Student: The target is a C_GCAxxG_C_C family protein from Clostridia. Where does the 84-residue minibinder sit on it?

Target sequence: MTSDNIKELFIKGIDCSQVVAGAFSDELKLEPALLRKMGACFGGGMGRGETCGSYIAALMIIGLKYGHFSENDEKQKEVMKQKKDKFSKKFIEKYSSTMCRQLLGYDLSKPNEFNTALESGRLLSFCPQLTKDTIDILREVL

Starting binder: GKEDINRYRMYKLRRVLKRLDKDELEELLEKLRDKGVSQEVVDRIEIIRDDVGDFEKFEKNFEKLLRAIKSPKEEKDVFVVVYQ

In silico complex, binder last:
């Protein structure tokens, strides 16, 4: 999946978190539509310029593959934490932040900032590439 | 490119306008009048307000709204007010 393909998905209404989550349907043996729905609420930093939706979706995928679900399962919890920490380290080494408004330089929840990010070309050049890089980093970790 | 920016802006505008109810559209119209958008744009959004709930009429009315927006500045002004 290229950053240009991801840009087309954004224009068609698929958010960054949905793109990341949906990219792992084959590995997880889960329906692509389910994974996209799980990612539906996290675009634009949860609609608030907060944590990057691509980053959140990557953590959801780590949880689906390595997460614990039983009480007192500290062994599985440690396995999940090691995968999460490895992913987070690689992401932060590349981007220095996990916050949407810091990564992009604009708070997309504010209409004037959204429009400026779009008209400047930043939104449709940076965020598709960030989404692609998130998928690539996640594949290295899984 | 500029074409992709326009496509994304129109997607956002369409999505918001299709889902607003009459009260929300009236509030939007007040903000647009304060912003000073053309009467032609105001008239087209008033028609969308009057036809709320009729999705076949929405598509025709939205296309007419797009034709009423005559400049990039007006397009930006409409988008900023609507996307709130």
């Amino acid at each position: 999946m290229t950053s240009d393909n991801i840009k087309e998905l954004f224009i068609k209404g698929i958010d960054c978190s949905q793109v990341v989550a949906g990219a792992f349907s084959d590995e997880l043996k889960l329906e692509p539509a389910l994974l996209r729905k799980m990612g539906a609420c996290f675009g634009g930093g949860m609609g608030r310029g907060e944590t990057c939706g691509s980053y959140i979706a990557a953590l959801m995928i780590i949880g689906l593959k390595y997460g614990h679900f039983s009480e007192n399962d500290e062994k599985q919890k440690e396995v999940m934490k090691q995968k999460k920490d490895k992913f987070s380290k690689k992401f932060i080494e590349k981007y220095s932040s996990t916050m949407c408004r810091q990564l992009l330089g604009y708070d997309l929840s504010k209409p004037n900032e959204f429009n400026t990010a779009l008209e400047s070309g930043r939104l449709l050049s940076f965020c598709p590439q960030l989404t692609k890089d998130t998928i690539d980093i996640l594949r290295e970790v899984l | 490119g500029k074409e992709d920016i326009n496509r994304y802006r129109m997607y956002k505008l369409r999505r918001v306008l299709k889902r607003l109810d009459k009260d929300e559209l009236e509030e939007l119209l007040e903000k647009l009048r304060d912003k000073g958008v053309s009467q032609e744009v105001v008239d087209r959004i008033e028609i969308i307000r009057d036809d709320v709930g009729d999705f076949e009429k929405f598509e025709k009315n939205f296309e007419k709204l797009l034709r009423a927006i005559k400049s990039p500045k007006e397009e930006k002004d409409v988008f900023v007010v609507v996307y709130q």

Tutor: The site is mostly helical. Target residues F10, I11, F114, L118, L123 and L124 form a hydrophobic patch, bordered by charged K7, E8 and E119. The binder meets it with helices 1 and 5. Every structure and binding effect described here is computed, not measured.

Student: Each variant is compared with the parent, the best design so far. What does I5W/R7L/Y8V do?

Tutor: In helix 1, I5 rests on target L118 and E119, R7 pairs with target E8 and touches I11, and Y8 spans the hydrophobic patch. Predicted binding is essentially unchanged, so the parent stays. L7 loses the salt bridge and V8 covers less, while W5 adds a hydrogen bond to the target's L118 backbone. Gains and losses may cancel.

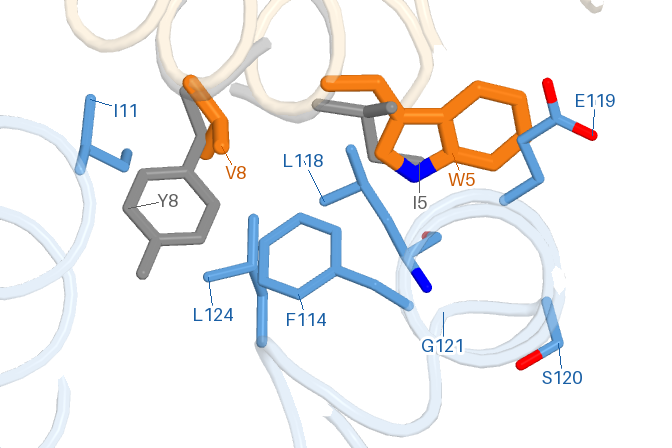
Y8V and I5W near target I11, F114, L118 and E119, with old side chains gray, new ones orange and target residues blue. Each close-up shows one of several predicted models, with close polar atoms joined by dashes; a bond that most other predictions lack is treated as absent in the text.

Student: And K12F/V16T/F79W?

Tutor: Binder K12 touches target F114, V16 has no stable contact, and F79, in helix 5, meets target F114 and N115. The variant is predicted to improve binding and becomes the parent. F12 lies against target F114, while W79 contacts F114 and L118 and hydrogen-bonds to N115; T16 stays off the interface. Aromatic packing plausibly helps, though no replacement is isolated.

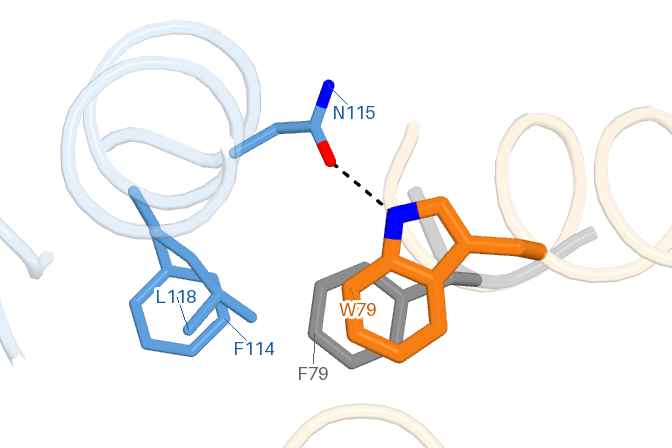
F79W beside target F114, N115 and L118.

Student: What about R9N/Y83L?

Tutor: R9 forms a salt bridge with target E119, and Y83, in helix 5, grazes target P111. The calculation strongly disfavors the pair and cannot place the binder reliably. Short, neutral asparagine would presumably give up the salt bridge, but either replacement could be responsible.

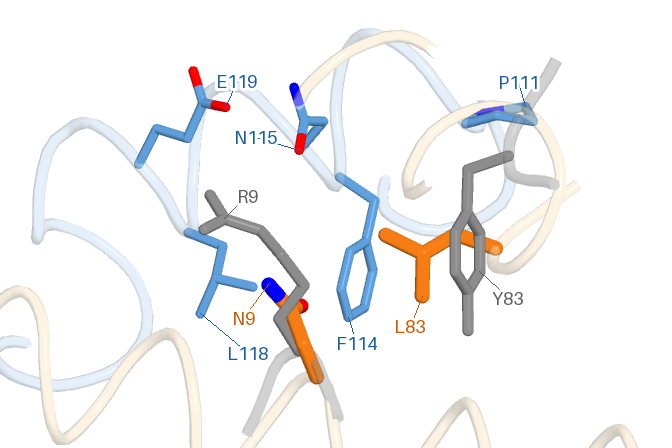
Y83L and R9N with target P111, F114, N115 and E119.

Student: How does D4Q/R7E/K76R fare?

Tutor: D4 pairs with target K7, touches I11 and lies near E8. Binder R7 pairs with that E8, and K76, in helix 5, brushes target E119. This set is predicted to impair binding severely, leaving no trustworthy arrangement. Both salt bridges are probably lost, and E7 would face a like charge.

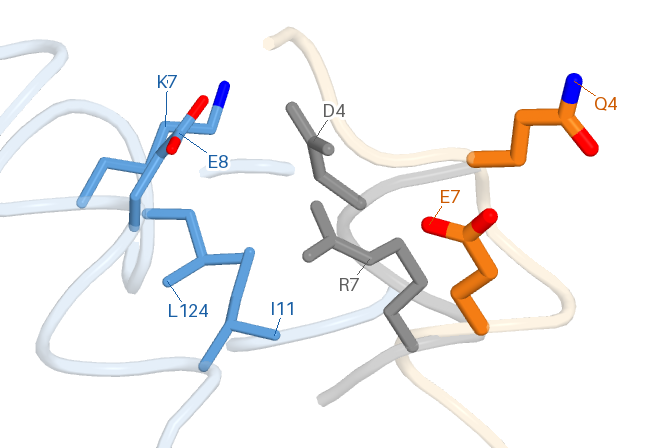
D4Q and R7E near target K7, E8 and I11.

Student: And Y11W on its own?

Tutor: Y11, in helix 1, lies against G13 in a target loop. Tryptophan is predicted to diminish binding sharply, and the binder's placement becomes uncertain. The larger ring may not fit so close to the target backbone.

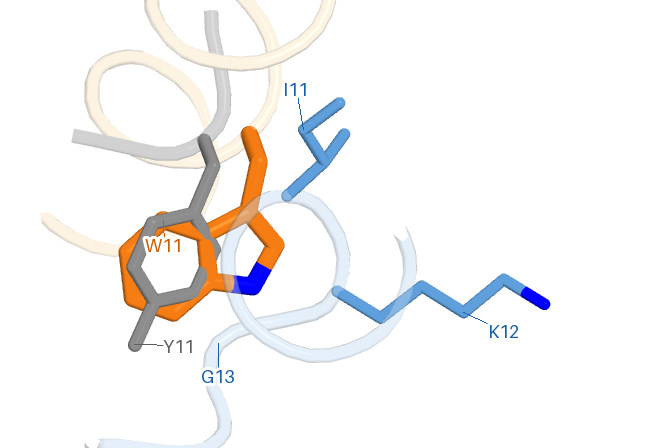
Y11W beside target I11, K12 and G13.

Student: What happens with Y8E/Y11E/F12H?

Tutor: Y8 covers much of the hydrophobic patch, Y11 meets target G13, and F12 meets target F114. The variant is heavily disfavored by the calculation, with no dependable complex. Burying carboxylates against nonpolar surface is likely costly, since they shed water without gaining a partner.

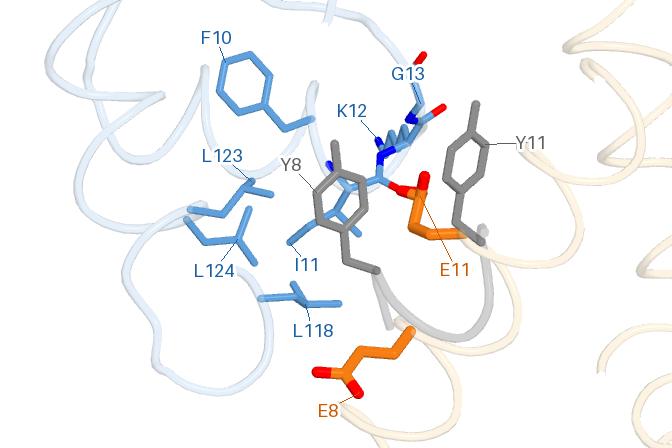
Y8E and Y11E near target F10, I11, G13 and L118.

Student: What does K76R do alone?

Tutor: K76 only skims target E119. The calculation is about indifferent, and lysine stays. R76 does form a salt bridge with E119, but an ion pair at the rim may gain little in competition with water.

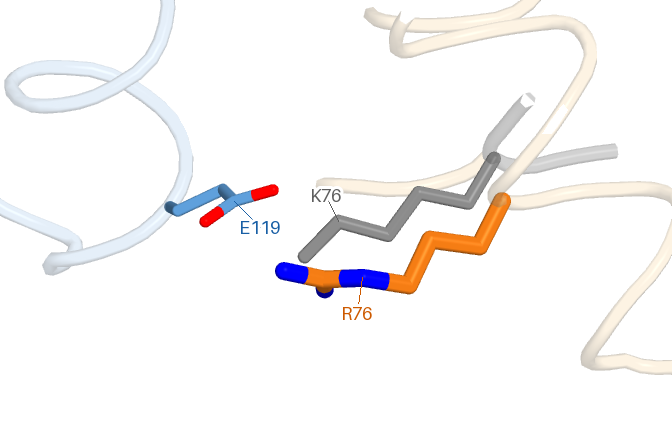
K76R beside target E119.

Student: And D4E?

Tutor: D4 bridges to target K7, close to E8 and I11. The replacement is predicted to impair binding, and no clear docking emerges. Since the charge is preserved, length seems to matter: the extra methylene might misalign the carboxylate between target K7 and E8.

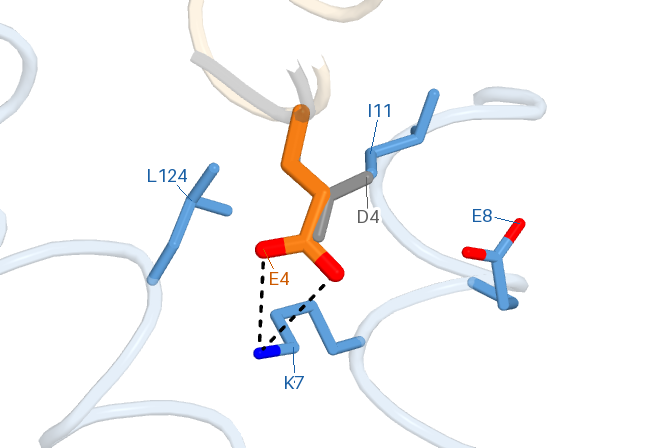
D4E near target K7, E8 and I11.

Student: How about D4K/Q84Y?

Tutor: D4 has that same salt bridge, while Q84, at the binder's tail, lightly touches target P111. A large loss of binding is predicted, without a reliable placement. Lysine would probably repel target K7, although the tyrosine may contribute too.

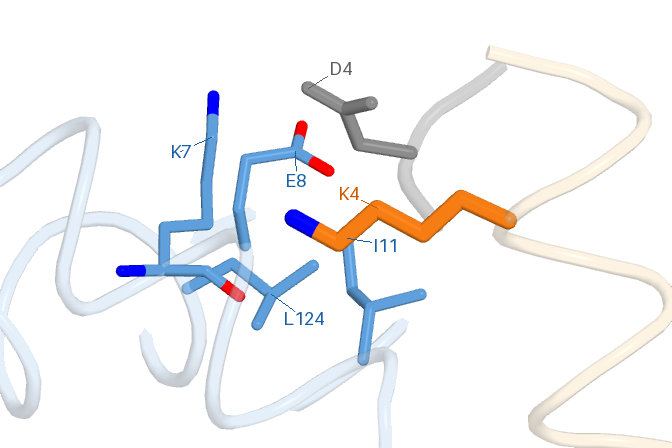
D4K laid onto the earlier design's pose, near target K7, E8 and I11.

Student: What comes of R44L?

Tutor: R44 sits in helix 3 and has no lasting target contact. Leucine is predicted to boost binding greatly, and this variant becomes the parent. L44 stays off the target too. Elsewhere, Y8 gains target F114, Y11 gains target K12, and R9 hydrogen-bonds to target N115, while W79 loses target F114 and its bond to N115. Leucine might steady the binder's fold, but the contacts do not readily explain so large a gain.

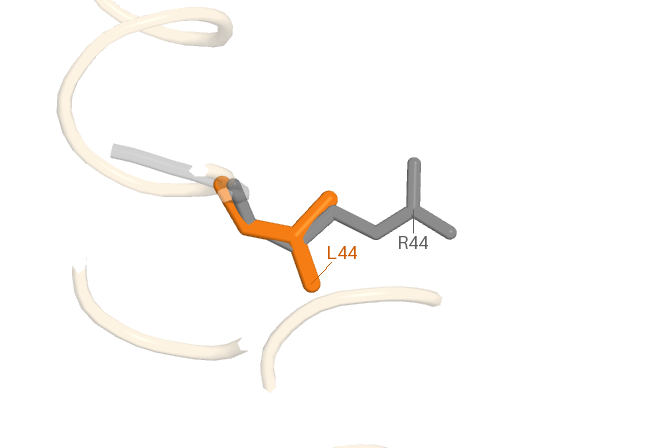
R44L, with the old binder laid onto the new pose and no target residue close enough to draw.

Student: And D4F/R7K/Y8K?

Tutor: D4 and R7 pair with target K7 and E8, and Y8 contacts target F10, I11, F114 and L118. The calculation strongly disfavors this combination and leaves the complex unresolved. Removing a salt bridge while pushing a charge into the hydrophobic patch is a likely cause.

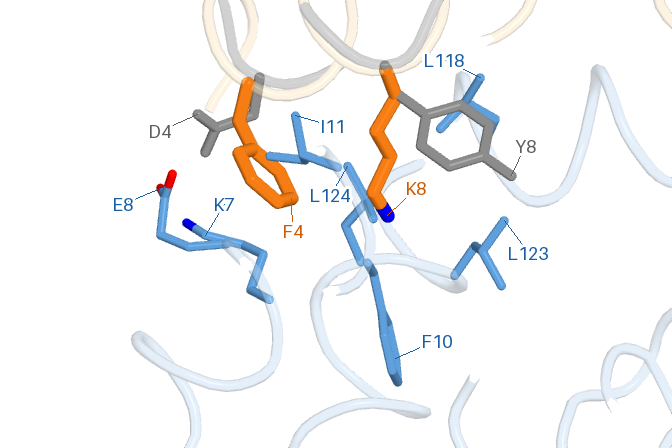
Y8K and D4F laid onto the earlier design's pose, near target K7, F10, I11 and L118.

Student: What about R14E/K22E?

Tutor: Neither R14, in helix 1, nor K22, in helix 2, consistently touches the target. The pair is favored by the calculation and carried forward. The glutamates make no steady contact either, but R9 now reaches target L118, and R7 approaches the like-charged target K12. Altered charge balance in the binder may help; the contacts leave the cause open.

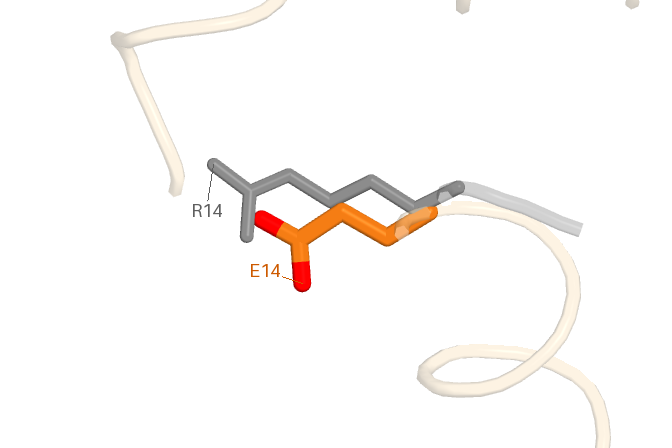
R14E, with no target residue near enough to show.

Student: How does I5L compare?

Tutor: I5 leans on target L118 and E119. Predicted binding holds about level, so isoleucine stays. L5 touches the same residues, although R9 loses target L118. A similarly sized hydrophobic side chain apparently serves equally well.

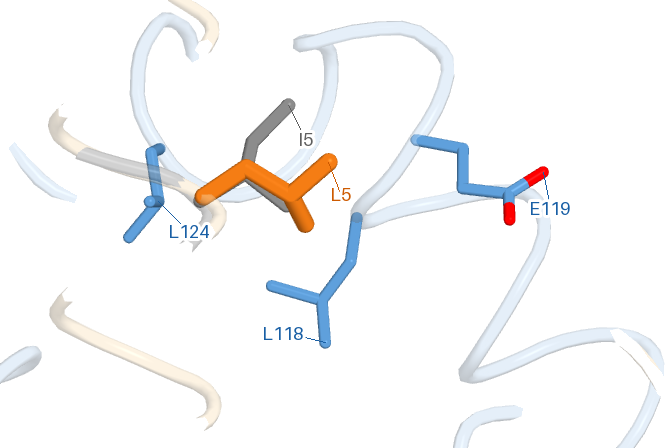
I5L beside target L118, E119 and L124.

Student: And R9Y/R15Y?

Tutor: R9 engages target N115, L118 and E119, while R15 grazes target I11, K12 and G13. Together the replacements are predicted to diminish binding greatly. Y9 keeps target N115 and L118 but lacks the salt bridge, and Y15 has no stable contact. Y8 also loses target L124, and Y83 loses target N115. These losses seem to outweigh a new salt bridge from K2 to target E119 and a hydrogen bond from Y83 to the target's L108 backbone.

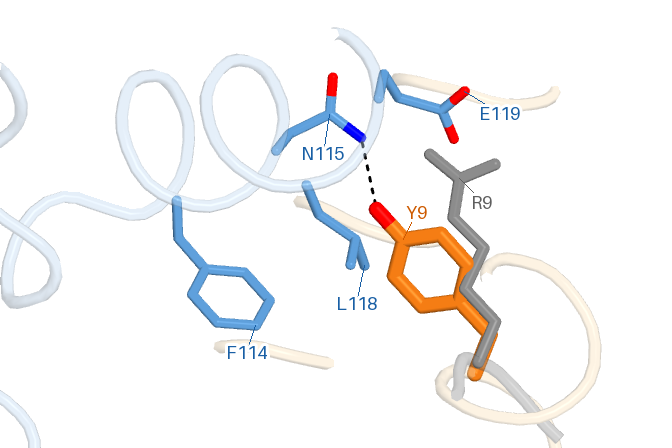
R9Y near target N115, L118 and E119.

Student: What does F12N/Y83V/Q84N do?

Tutor: F12 touches target F114, Y83 lies across target P111, F114 and N115, and Q84 meets that P111. The variant is predicted to impair binding. N12 and N84 disengage and V83 retains only target F114, though V80 picks up target N115. Smaller side chains probably leave too much surface uncovered.

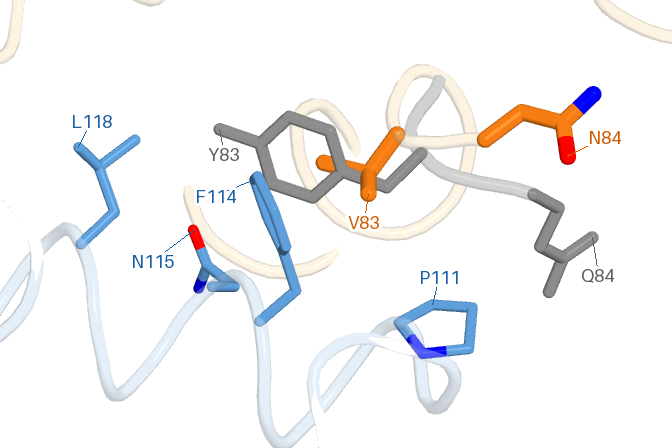
Y83V and Q84N near target P111, F114 and N115.

Student: And Y8R/V80A/Y83R?

Tutor: Y8 occupies the hydrophobic patch, V80 touches target P111 and N112, and Y83 covers target P111, F114 and N115. This set is strongly disfavored by the calculation, with no credible docking. Charged arginines presumably suit these largely nonpolar surfaces poorly, and alanine offers less packing.

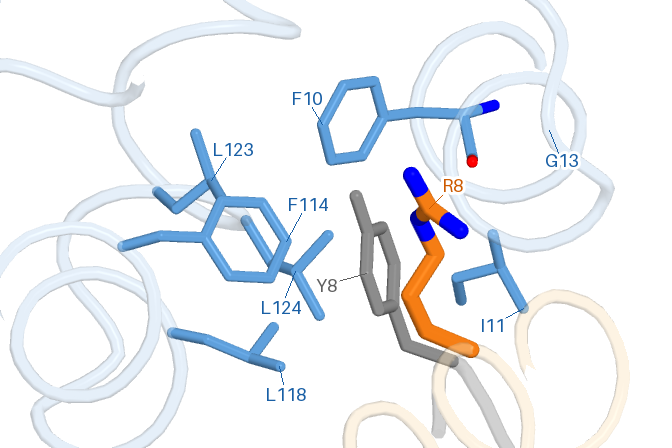
Y8R among target F10, I11, F114, L118 and L124.

Student: How about Y11F/F12E?

Tutor: Y11 rests on target I11 and K12, and F12 on target F114. The pair is predicted to diminish binding. F11 preserves the tyrosine's contacts, whereas E12 loses target F114, and R15 gains a hydrogen bond to the target's I11 backbone. Position 12 is the likelier cause, but it is not changed alone.

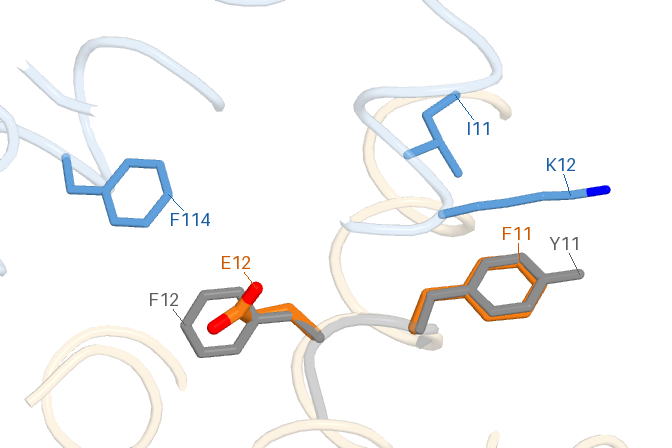
Y11F and F12E beside target I11, K12 and F114.

Student: What happens with Y8W/F12Y/Y83F?

Tutor: Y8 reaches across the patch to target F10, F12 meets target F114, and Y83 contacts target P111, F114 and N115. The calculation disfavors the variant. F83 adds target L118, but W8 misses target F10, Y12 disengages, and R9 loses target N115 and L118. Ring shape and polarity appear to matter even among aromatics.

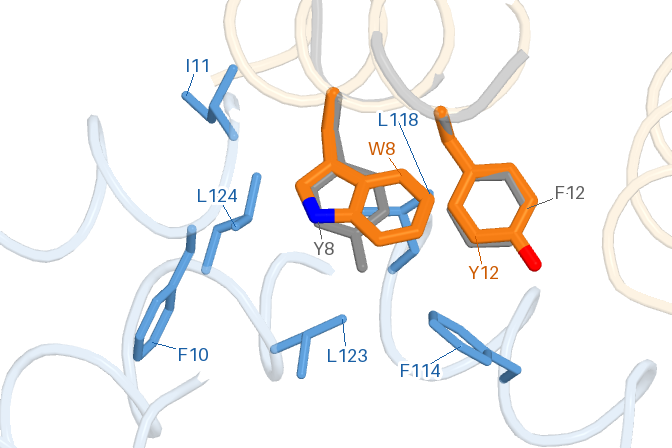
Y8W and F12Y near target F10, I11, F114 and L118.

Student: And F12W/Q84Y?

Tutor: F12 sits against target F114, and Q84 against target P111. This is predicted to impair binding. W12 still meets target F114, but Y84 only brushes target P111 and Y83 loses it. The added bulk may disturb how the binder's end settles.

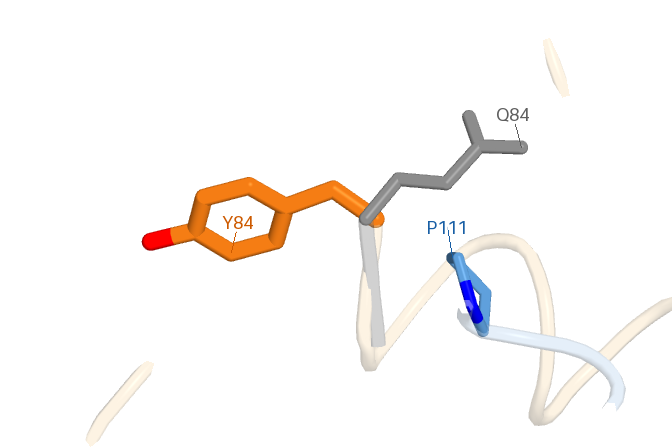
Q84Y beside target P111.

Student: Which design comes out best overall?

Tutor: The one carrying K12F/V16T/F79W, R44L and R14E/K22E. It is strongly favored over the start by the calculation, and its interface is modelled with confidence.

Final binder: GKEDINRYRMYFLERTLKRLDEDELEELLEKLRDKGVSQEVVDLIEIIRDDVGDFEKFEKNFEKLLRAIKSPKEEKDVWVVVYQ

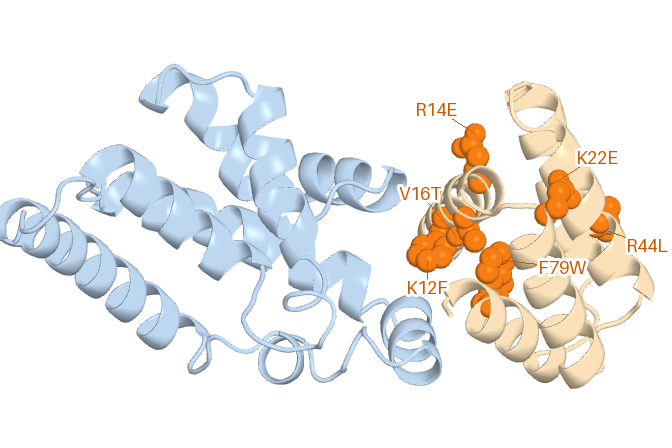
The final complex, with the target pale blue, the binder pale orange and side chains that differ from the start as orange spheres.

Student: So what does this target want from a binder?

Tutor: The predictions favor a hydrophobic center with matched charges around it. In helix 1, that means tyrosine at 8 over the patch, isoleucine or leucine at 5, a tyrosine-sized ring at 11, and phenylalanine at 12 against target F114. Valine at 8 is tolerated in one combination. Binder D4, R7 and R9 pair with target K7, E8 and E119 respectively, although R7 is replaceable in that same combination. V80, Y83 and Q84 cover the area around target P111. Away from the interface, the predictions favor leucine at 44 and, together, glutamates at 14 and 22.

They argue against glutamate at 4 and tryptophan at 11. From combined replacements, and so less certainly, they also discourage a charge at 8, the loss of R9, and exchanging F12 or Y83.